# Redesigning a minibinder for a nitroreductase domain, one change at a time

The target is a nitroreductase domain-containing protein from Alphaproteobacteria.

Target sequence: MELMDALRTRRAVRVFTGEPVDDITVEELVGAAVLAPSAVNLQPWAFAIVRGTERLHALSAEASRYALAHLPAGSPLATHVADPAFEIFHGAAALVVICAIDGERQSSEDCCLAGENFMLAAHAKGLGTCWIGLSRAWLNDPSVKAELGIPADWHPTAPIVLGHPSALPAPTPRKKIRIVWCR

Starting binder, 72 residues: GKEEEVEKMKEKFEDFKERLYENGEDFSEEEIEELMFEIEEIYNKYGKDSEEVKKLFRKIMDFFVDYLFDGD

This is the structural model for those sequences.
Amino acid sequence: MELMDALRTRRAVRVFTGEPVDDITVEELVGAAVLAPSAVNLQPWAFAIVRGTERLHALSAEASRYALAHLPAGSPLATHVADPAFEIFHGAAALVVICAIDGERQSSEDCCLAGENFMLAAHAKGLGTCWIGLSRAWLNDPSVKAELGIPADWHPTAPIVLGHPSALPAPTPRKKIRIVWCR
Amino acid sequence: GKEEEVEKMKEKFEDFKERLYENGEDFSEEEIEELMFEIEEIYNKYGKDSEEVKKLFRKIMDFFVDYLFDGD
């Protein structure tokens, strides 16, 4: 796939076939992620990977309960997240969590660049991804990190589900571009 | 009635999307919550007996989950 085609056509995928993604493919996508630029070339990222639709489905209930417990009282989001039909991870085959290895803001920004590389590379391989921002607070809870085996000093930054798309998303509109040609 | 309220909500949601994407308008958290409360009121009123209202609620709320937390 040509780079500009990948940029034009990559979308968040939220409907998956449930077919597994093999370890070699996940490793290749991580290999693409680490090619991202980083401040001072520090490469301050690490990867926590959850595999399997069944395990990820079980974890989605935990993540949803956590999100529900931390939403403001009376929030309309609470009604939606509490619905049994709600699937925070969309039935994906894997969750790849890009973590900053320190608490620095710059390291978090570097992880976001790695995340975009990961998502573009997945798209170029015919795979789908979606950034799951609603799961980030749950992933950063110390007891959840201990349960998952994520080191306490890692900071989950980019939680990205991965799988085989069962449907191609419709194009998402883009806002009017804001440009100032500086004097 | 139900049909009028549902149609007004659909129009309001389409207007919100037009203002967001065509006009590049920024919305406060309060403005977004207000829209979410409006669809929740319709859902609480009619959702038990109307599949149309359930589907509308899920569609709008999925959009706001994506807008607030998840990306595209």

Every structure and outcome below is computed, not measured: the effect of each change is inferred from how a structure prediction model judges the interface.

## 1. F37H/L68M

Variant F37H/L68M is predicted to be affinity-preserving, about level with the starting design, so the baseline stays as it was. F37 sits on the binder's helix 2, against the target's P76, and H37 rests on the same proline. L68, on helix 3, only grazes the target's L77, and so does M68. The likely reason for the small effect is that both replacements keep the contacts of the side chains they replace.

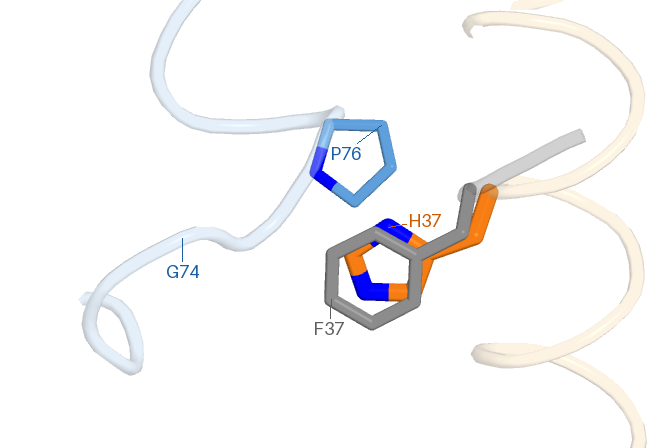
Close-up of F37H beside the target's G74 and P76, with the old side chain in gray, the new one in orange and the target's residues in blue. Each close-up shows one of several predicted models, with close polar atoms joined by dashes; the text follows the consensus of the predictions, so the two can differ.

## 2. E40L

As a variant of the baseline, E40L is predicted to be a much stronger binder of the target. It becomes the new baseline. Position 40 is on helix 2, where E40 lies against the target's P76 and hydrogen-bonds to its T79. L40 gives up that hydrogen bond and packs on both residues instead. A plausible reason is that a greasy side chain suits the proline surface better than a charged one, which has to shed water to sit there.

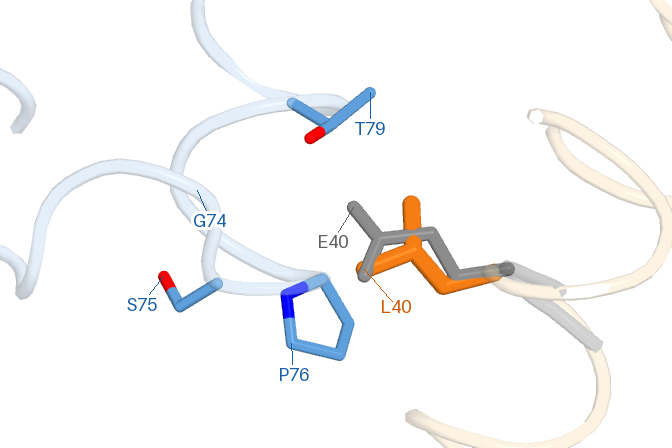
Close-up of E40L with the target's G74, S75, P76 and T79.

## 3. F69E

We score F69E. The predicted verdict is a loss, a plain one, and the baseline keeps F69. This residue is on helix 3, where the phenyl ring packs against the target's L77, G133 and L134. E69 makes only slight contact with all three. M36 and M61, also on the binder, lose their packing on L77 as well. The inference is simple: a negative charge is a poor substitute for an aromatic ring beside two leucines.

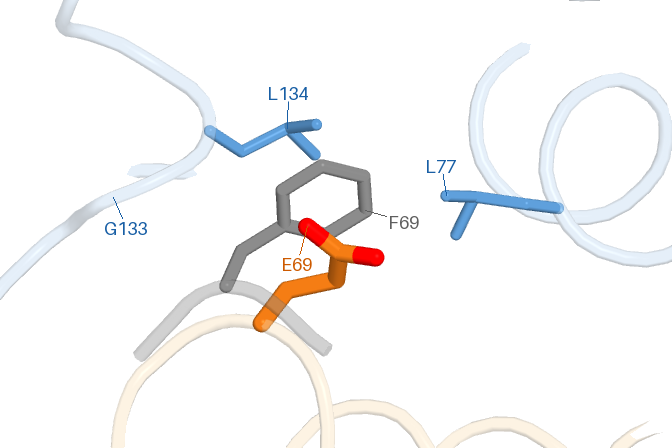
Close-up of F69E with the target's L77, G133 and L134.

## 4. R58K/D72N

It is through R58K/D72N that the binder is modified here, and its predicted affinity for the target holds roughly steady. Neither change is carried forward. On helix 3, R58 forms a salt bridge with the target's D83, while K58 merely brushes H80. In the C-terminal loop, D72 has salt bridges with the target's R10 and R174. N72 loses both but hydrogen-bonds to R14 and packs on T172. Those new polar contacts may offset some of the lost charge pairing, though the pair cannot show what each change does alone.

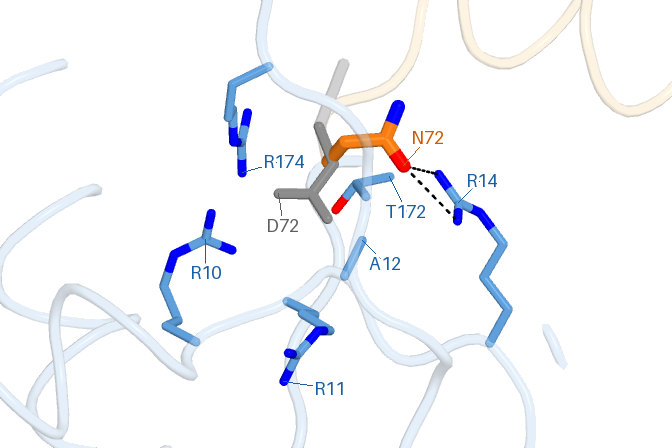
Close-up of D72N with the target's R10, R11, A12, R14, T172 and R174.

## 5. D72F

Variant D72F is predicted to be affinity-lowering, by a plain margin, so D72 stays in the baseline. This is the same loop position, now carrying an aromatic ring. The salt bridges to the target's R10 and R174 disappear, as do the contacts with R11 and A12, and F72 packs on W131 instead. Ring-on-ring packing apparently does not repay the loss of polar contacts in a part of the target rich in arginine.

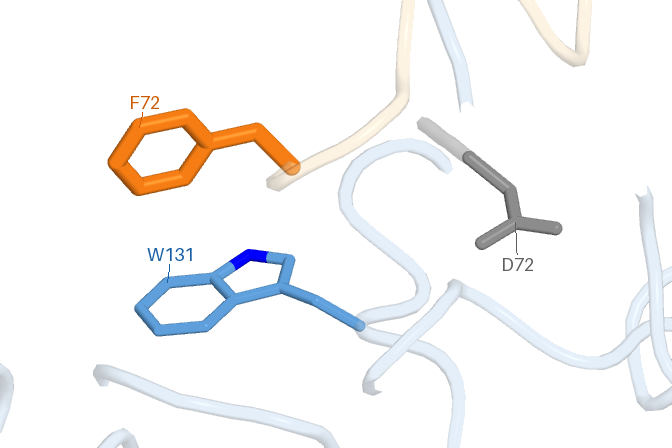
Close-up of D72F with the target's W131, the old binder laid onto the new pose.

## 6. F37Y/G71K

As a variant of the baseline, F37Y/G71K is predicted to be a stronger binder of the target, and both changes are carried forward. On helix 2, F37 packs on the target's P76, and Y37 covers S75 as well. In the C-terminal loop, G71 hardly meets the target, whereas K71 packs on W131. The neighboring D70 also gains a salt bridge with the target's R14. Larger side chains at both positions probably add contact, but the trial does not say which change matters more.

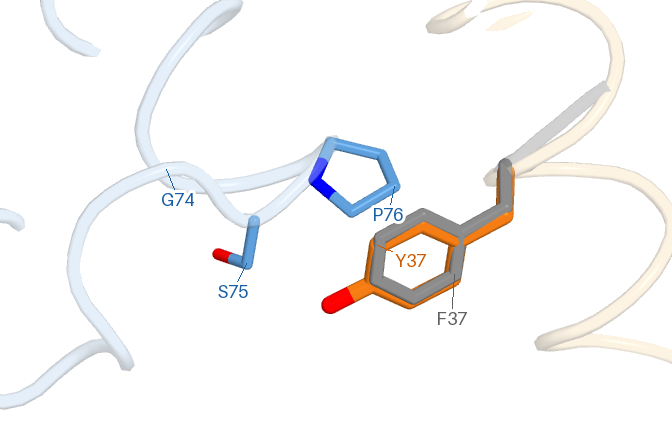
Close-up of F37Y with the target's G74, S75 and P76.

## 7. K71P

We score K71P. The predicted verdict is a plain loss, and K71 stays. Proline still packs on the target's W131, just as lysine does, and no other contact is seen to change. The contacts therefore don't explain the result. One possibility is that proline, being rigid, suits this loop less well than a flexible lysine.

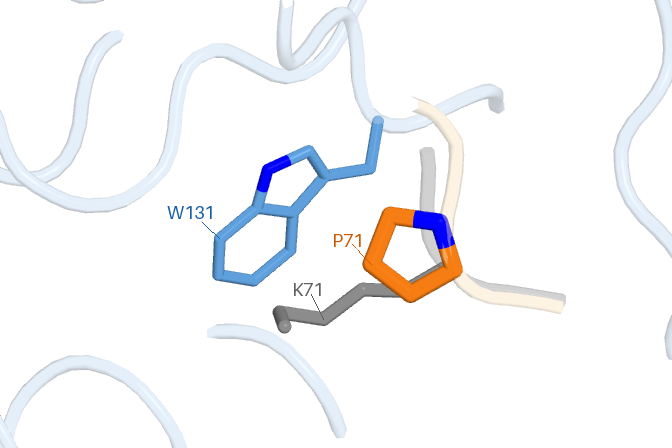
Close-up of K71P with the target's W131.

## 8. L68W/D70W

It is through L68W/D70W that the binder is modified, and its predicted affinity for the target falls sharply. The baseline is unchanged. W68, on helix 3, finds no lasting contact with the target. In the loop, D70 pairs with the target's R14 and its side chain hydrogen-bonds to the backbone of G133. W70 gives up both and packs on C130, W131, I132 and L134. More buried surface does not help here, perhaps because the acid's partner R14 is left without its opposite charge. The two changes can't be separated.

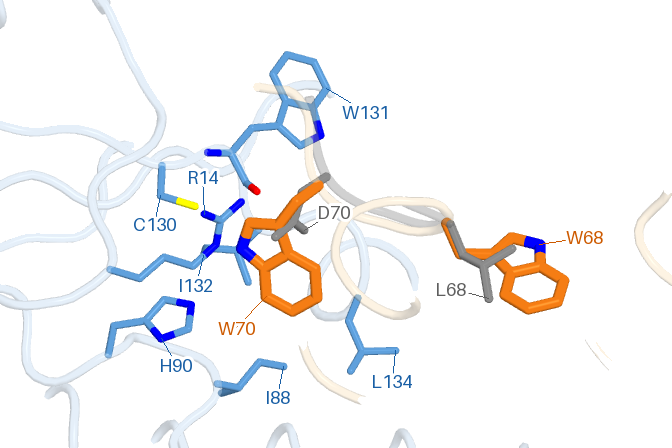
Close-up of L68W and D70W with the target's R14, I88, H90, C130, W131, I132 and L134.

## 9. F69Y/K71P

Variant F69Y/K71P is predicted to be affinity-lowering, by a plain margin, and the baseline is kept. Y69 still packs on the target's G133 and L134 but loses L77, along with a backbone-to-backbone hydrogen bond to G133. P71 remains against W131. Since K71P alone is already predicted to weaken binding, it may account for the whole drop, and the effect of F69Y stays open.

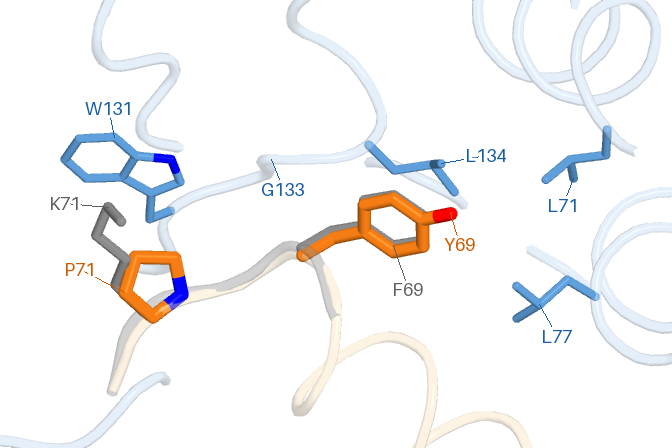
Close-up of F69Y and K71P with the target's L71, L77, W131, G133 and L134.

## 10. Y21W

As a variant of the baseline, Y21W is predicted to be an equally effective binder of the target, or nearly so. The baseline keeps Y21, on helix 1. There the tyrosine packs on the target's P173, and the larger tryptophan reaches T172 too. Elsewhere, L20 lets go of the target's K175 and the backbone of G24 loses its hydrogen bond to R178. The added packing and these losses may roughly cancel.

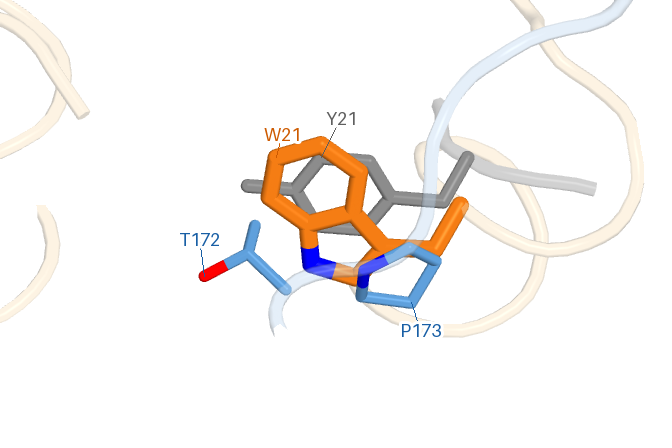
Close-up of Y21W with the target's T172 and P173.

## 11. K71E/D72P

We score K71E/D72P. The predicted verdict is a loss, plain in size, and neither change is kept. E71 scarcely touches the target's W131, where K71 packs. P72 turns to W131 and abandons D72's salt bridge with R10 and its hydrogen bond to T172. D70 also loses its salt bridge with R14. Proline has no charge or polar group in its side chain to offer the target's arginines, which may be part of the cost, but the share of each change is unknown.

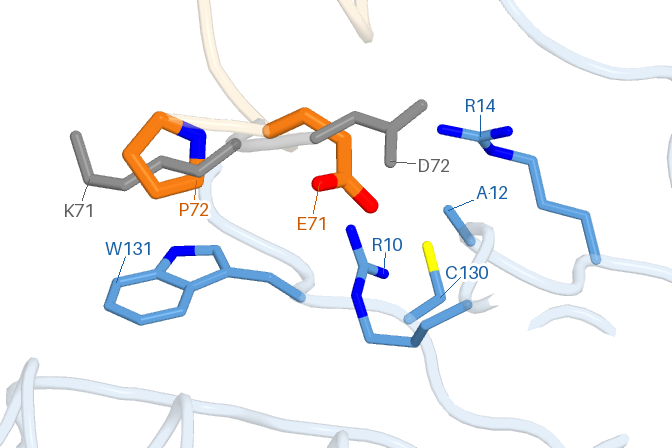
Close-up of K71E and D72P with the target's R10, A12, R14, C130 and W131, the old binder laid onto the new pose.

## 12. Y37Q/L40I

It is through Y37Q/L40I that the binder is modified, and its predicted affinity for the target falls by a large margin. The baseline holds on to Y37 and L40. Both positions are on helix 2. Y37 packs on the target's S75 and P76, while Q37 just skims P76. L40 covers P76 and T79, while I40 keeps only P76. The pair likely suffers from lost nonpolar contact, though it can't be said which change costs more.

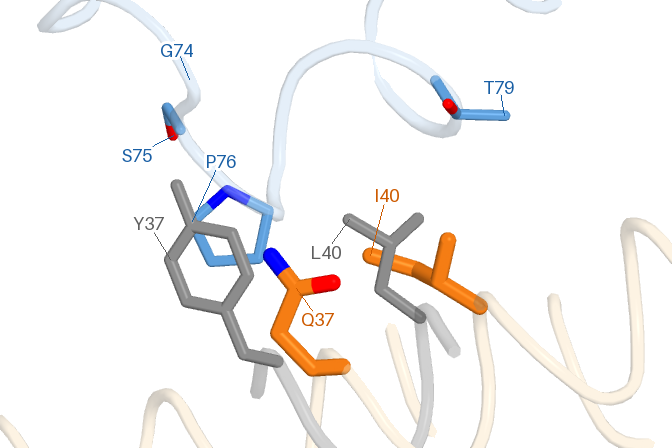
Close-up of Y37Q and L40I with the target's G74, S75, P76 and T79.

## 13. V65M/F69H

Variant V65M/F69H is predicted to be strongly affinity-lowering, and the baseline is unchanged. Both positions are on helix 3. V65 makes only light contact, whereas M65 packs on the target's L77, F86 and L134. H69 keeps G133 and L134 but loses L77 and the backbone pairing with G133. A smaller, more polar ring is probably a weaker fit beside leucines, but the bulkier M65 could be at fault too.

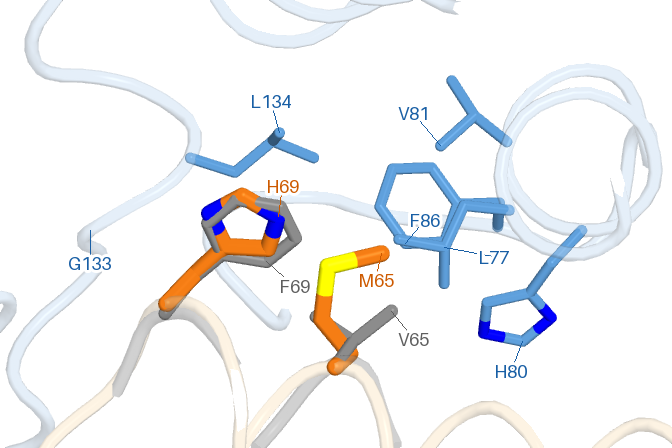
Close-up of V65M and F69H with the target's L77, H80, V81, F86, G133 and L134.

## 14. D26Y/D72M

As a variant of the baseline, D26Y/D72M is predicted to be a far weaker binder of the target, so both aspartates stay. D26, in the loop after helix 1, makes salt bridges with the target's K175 and R178. Y26 contacts K175 alone. M72 drops the polar contacts of D72 for packing on L77 and L134, and the whole binder shifts on the target. Removing two negative charges from a positively charged surface is a likely part of the problem.

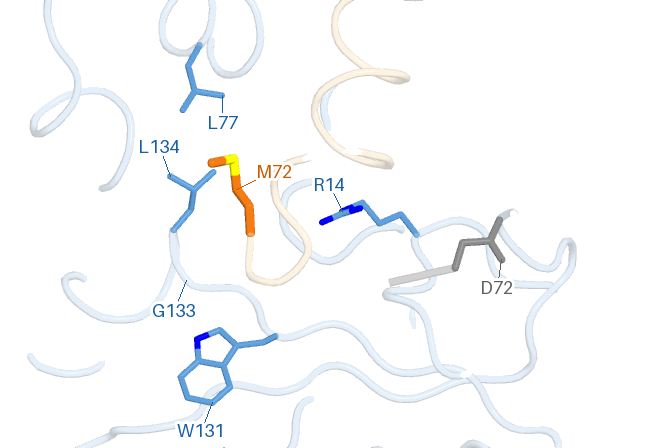
Close-up of D72M with the target's R14, L77, W131, G133 and L134, the old binder laid onto the new pose.

## 15. D26S/D72E

We score D26S/D72E. The predicted verdict is neutral, or close to it, and the baseline stays as it is. S26 has no lasting contact with the target, so the salt bridges to K175 and R178 are gone. E72 trades D72's salt bridge with R10 for one with R14 and packs on T172. Keeping a negative charge at position 72 may help to hold the level, despite the contacts lost at 26.

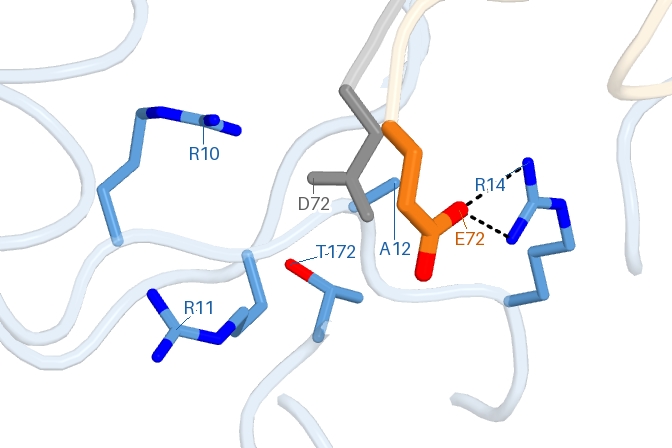
Close-up of D72E with the target's R10, R11, A12, R14 and T172.

## 16. M36Q/K71P

It is through M36Q/K71P that the binder is modified, and its predicted affinity for the target falls, by a plain margin. Neither change is carried forward. On helix 2, M36 packs on the target's P76 and L77, and Q36 keeps only P76. Glutamine is more polar and so less suited to a leucine. Yet K71P is predicted to be harmful by itself, so M36Q can't be blamed with confidence.

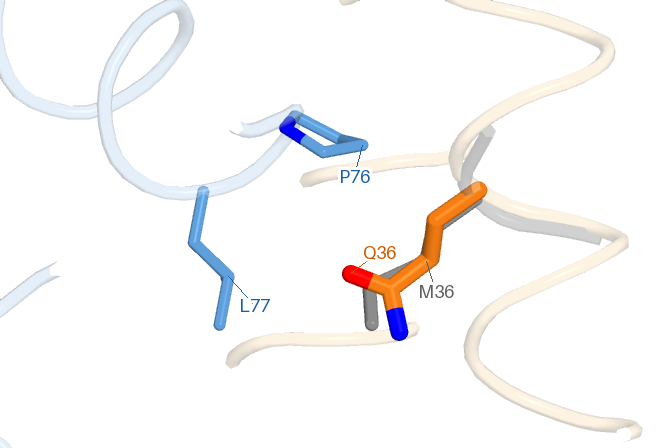
Close-up of M36Q with the target's P76 and L77.

## 17. D62R

Variant D62R is predicted to be affinity-preserving, more or less, and the baseline keeps D62. On helix 3, D62 hydrogen-bonds to the target's H80. R62 loses that bond and packs on R14, placing two positive charges near each other. This ought to be unfavorable, but R58 gains packing on the target's A85 and D72 on T172, which may compensate.

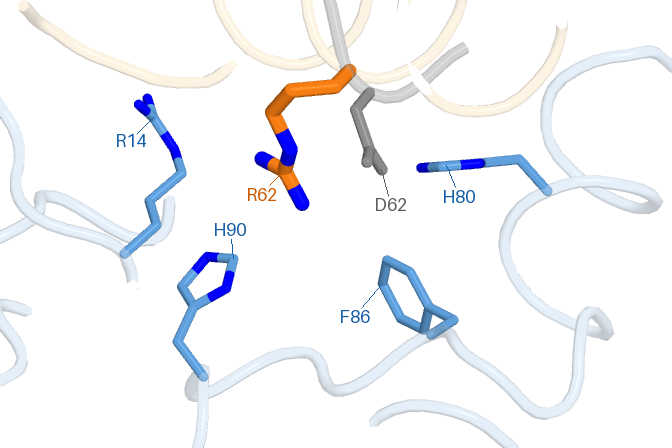
Close-up of D62R with the target's R14, H80, F86 and H90.

## The resulting design

The best design overall is the baseline from trial 6, which carries F37Y, E40L and G71K. It is predicted to bind far better than the starting design.

Final binder: GKEEEVEKMKEKFEDFKERLYENGEDFSEEEIEELMYEILEIYNKYGKDSEEVKKLFRKIMDFFVDYLFDKD

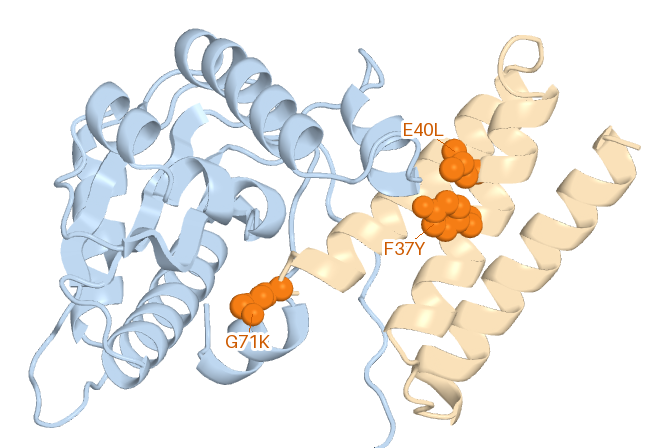
The whole final complex, with the target in pale blue, the binder in pale orange and the side chains that differ from the start as orange spheres.

## What this target wants from a binder

The predictions favor a nonpolar helix 2 against the target's P76 and its neighbors. Leucine at 40 is the clearest lesson, since E40L was tried alone and gave a large predicted gain. At 37, tyrosine is favored, though it arrived together with G71K. Losing it alongside L40 was costly.

On helix 3, the predictions favor phenylalanine at 69, facing L77, G133 and L134. Glutamate there is unfavorable by itself. Tyrosine and histidine also appeared in weaker variants, but always with a second change.

The C-terminal loop calls for something different. At 72, near the target's arginines, a polar side chain looks best: asparagine and glutamate held level in paired trials, phenylalanine lost ground alone, and proline and methionine did so in pairs. At 71, lysine is preferred to proline, and probably to glutamate. Aspartate at 70 looks worth keeping for its contacts with R14 and G133, though its replacement by tryptophan was tested only alongside L68W.

Some positions seem forgiving. Y21W and D62R each changed little, so a lost contact does not always mean a weaker prediction. What to avoid is charge against the leucines and P76, and greasy or rigid residues where the loop meets arginines.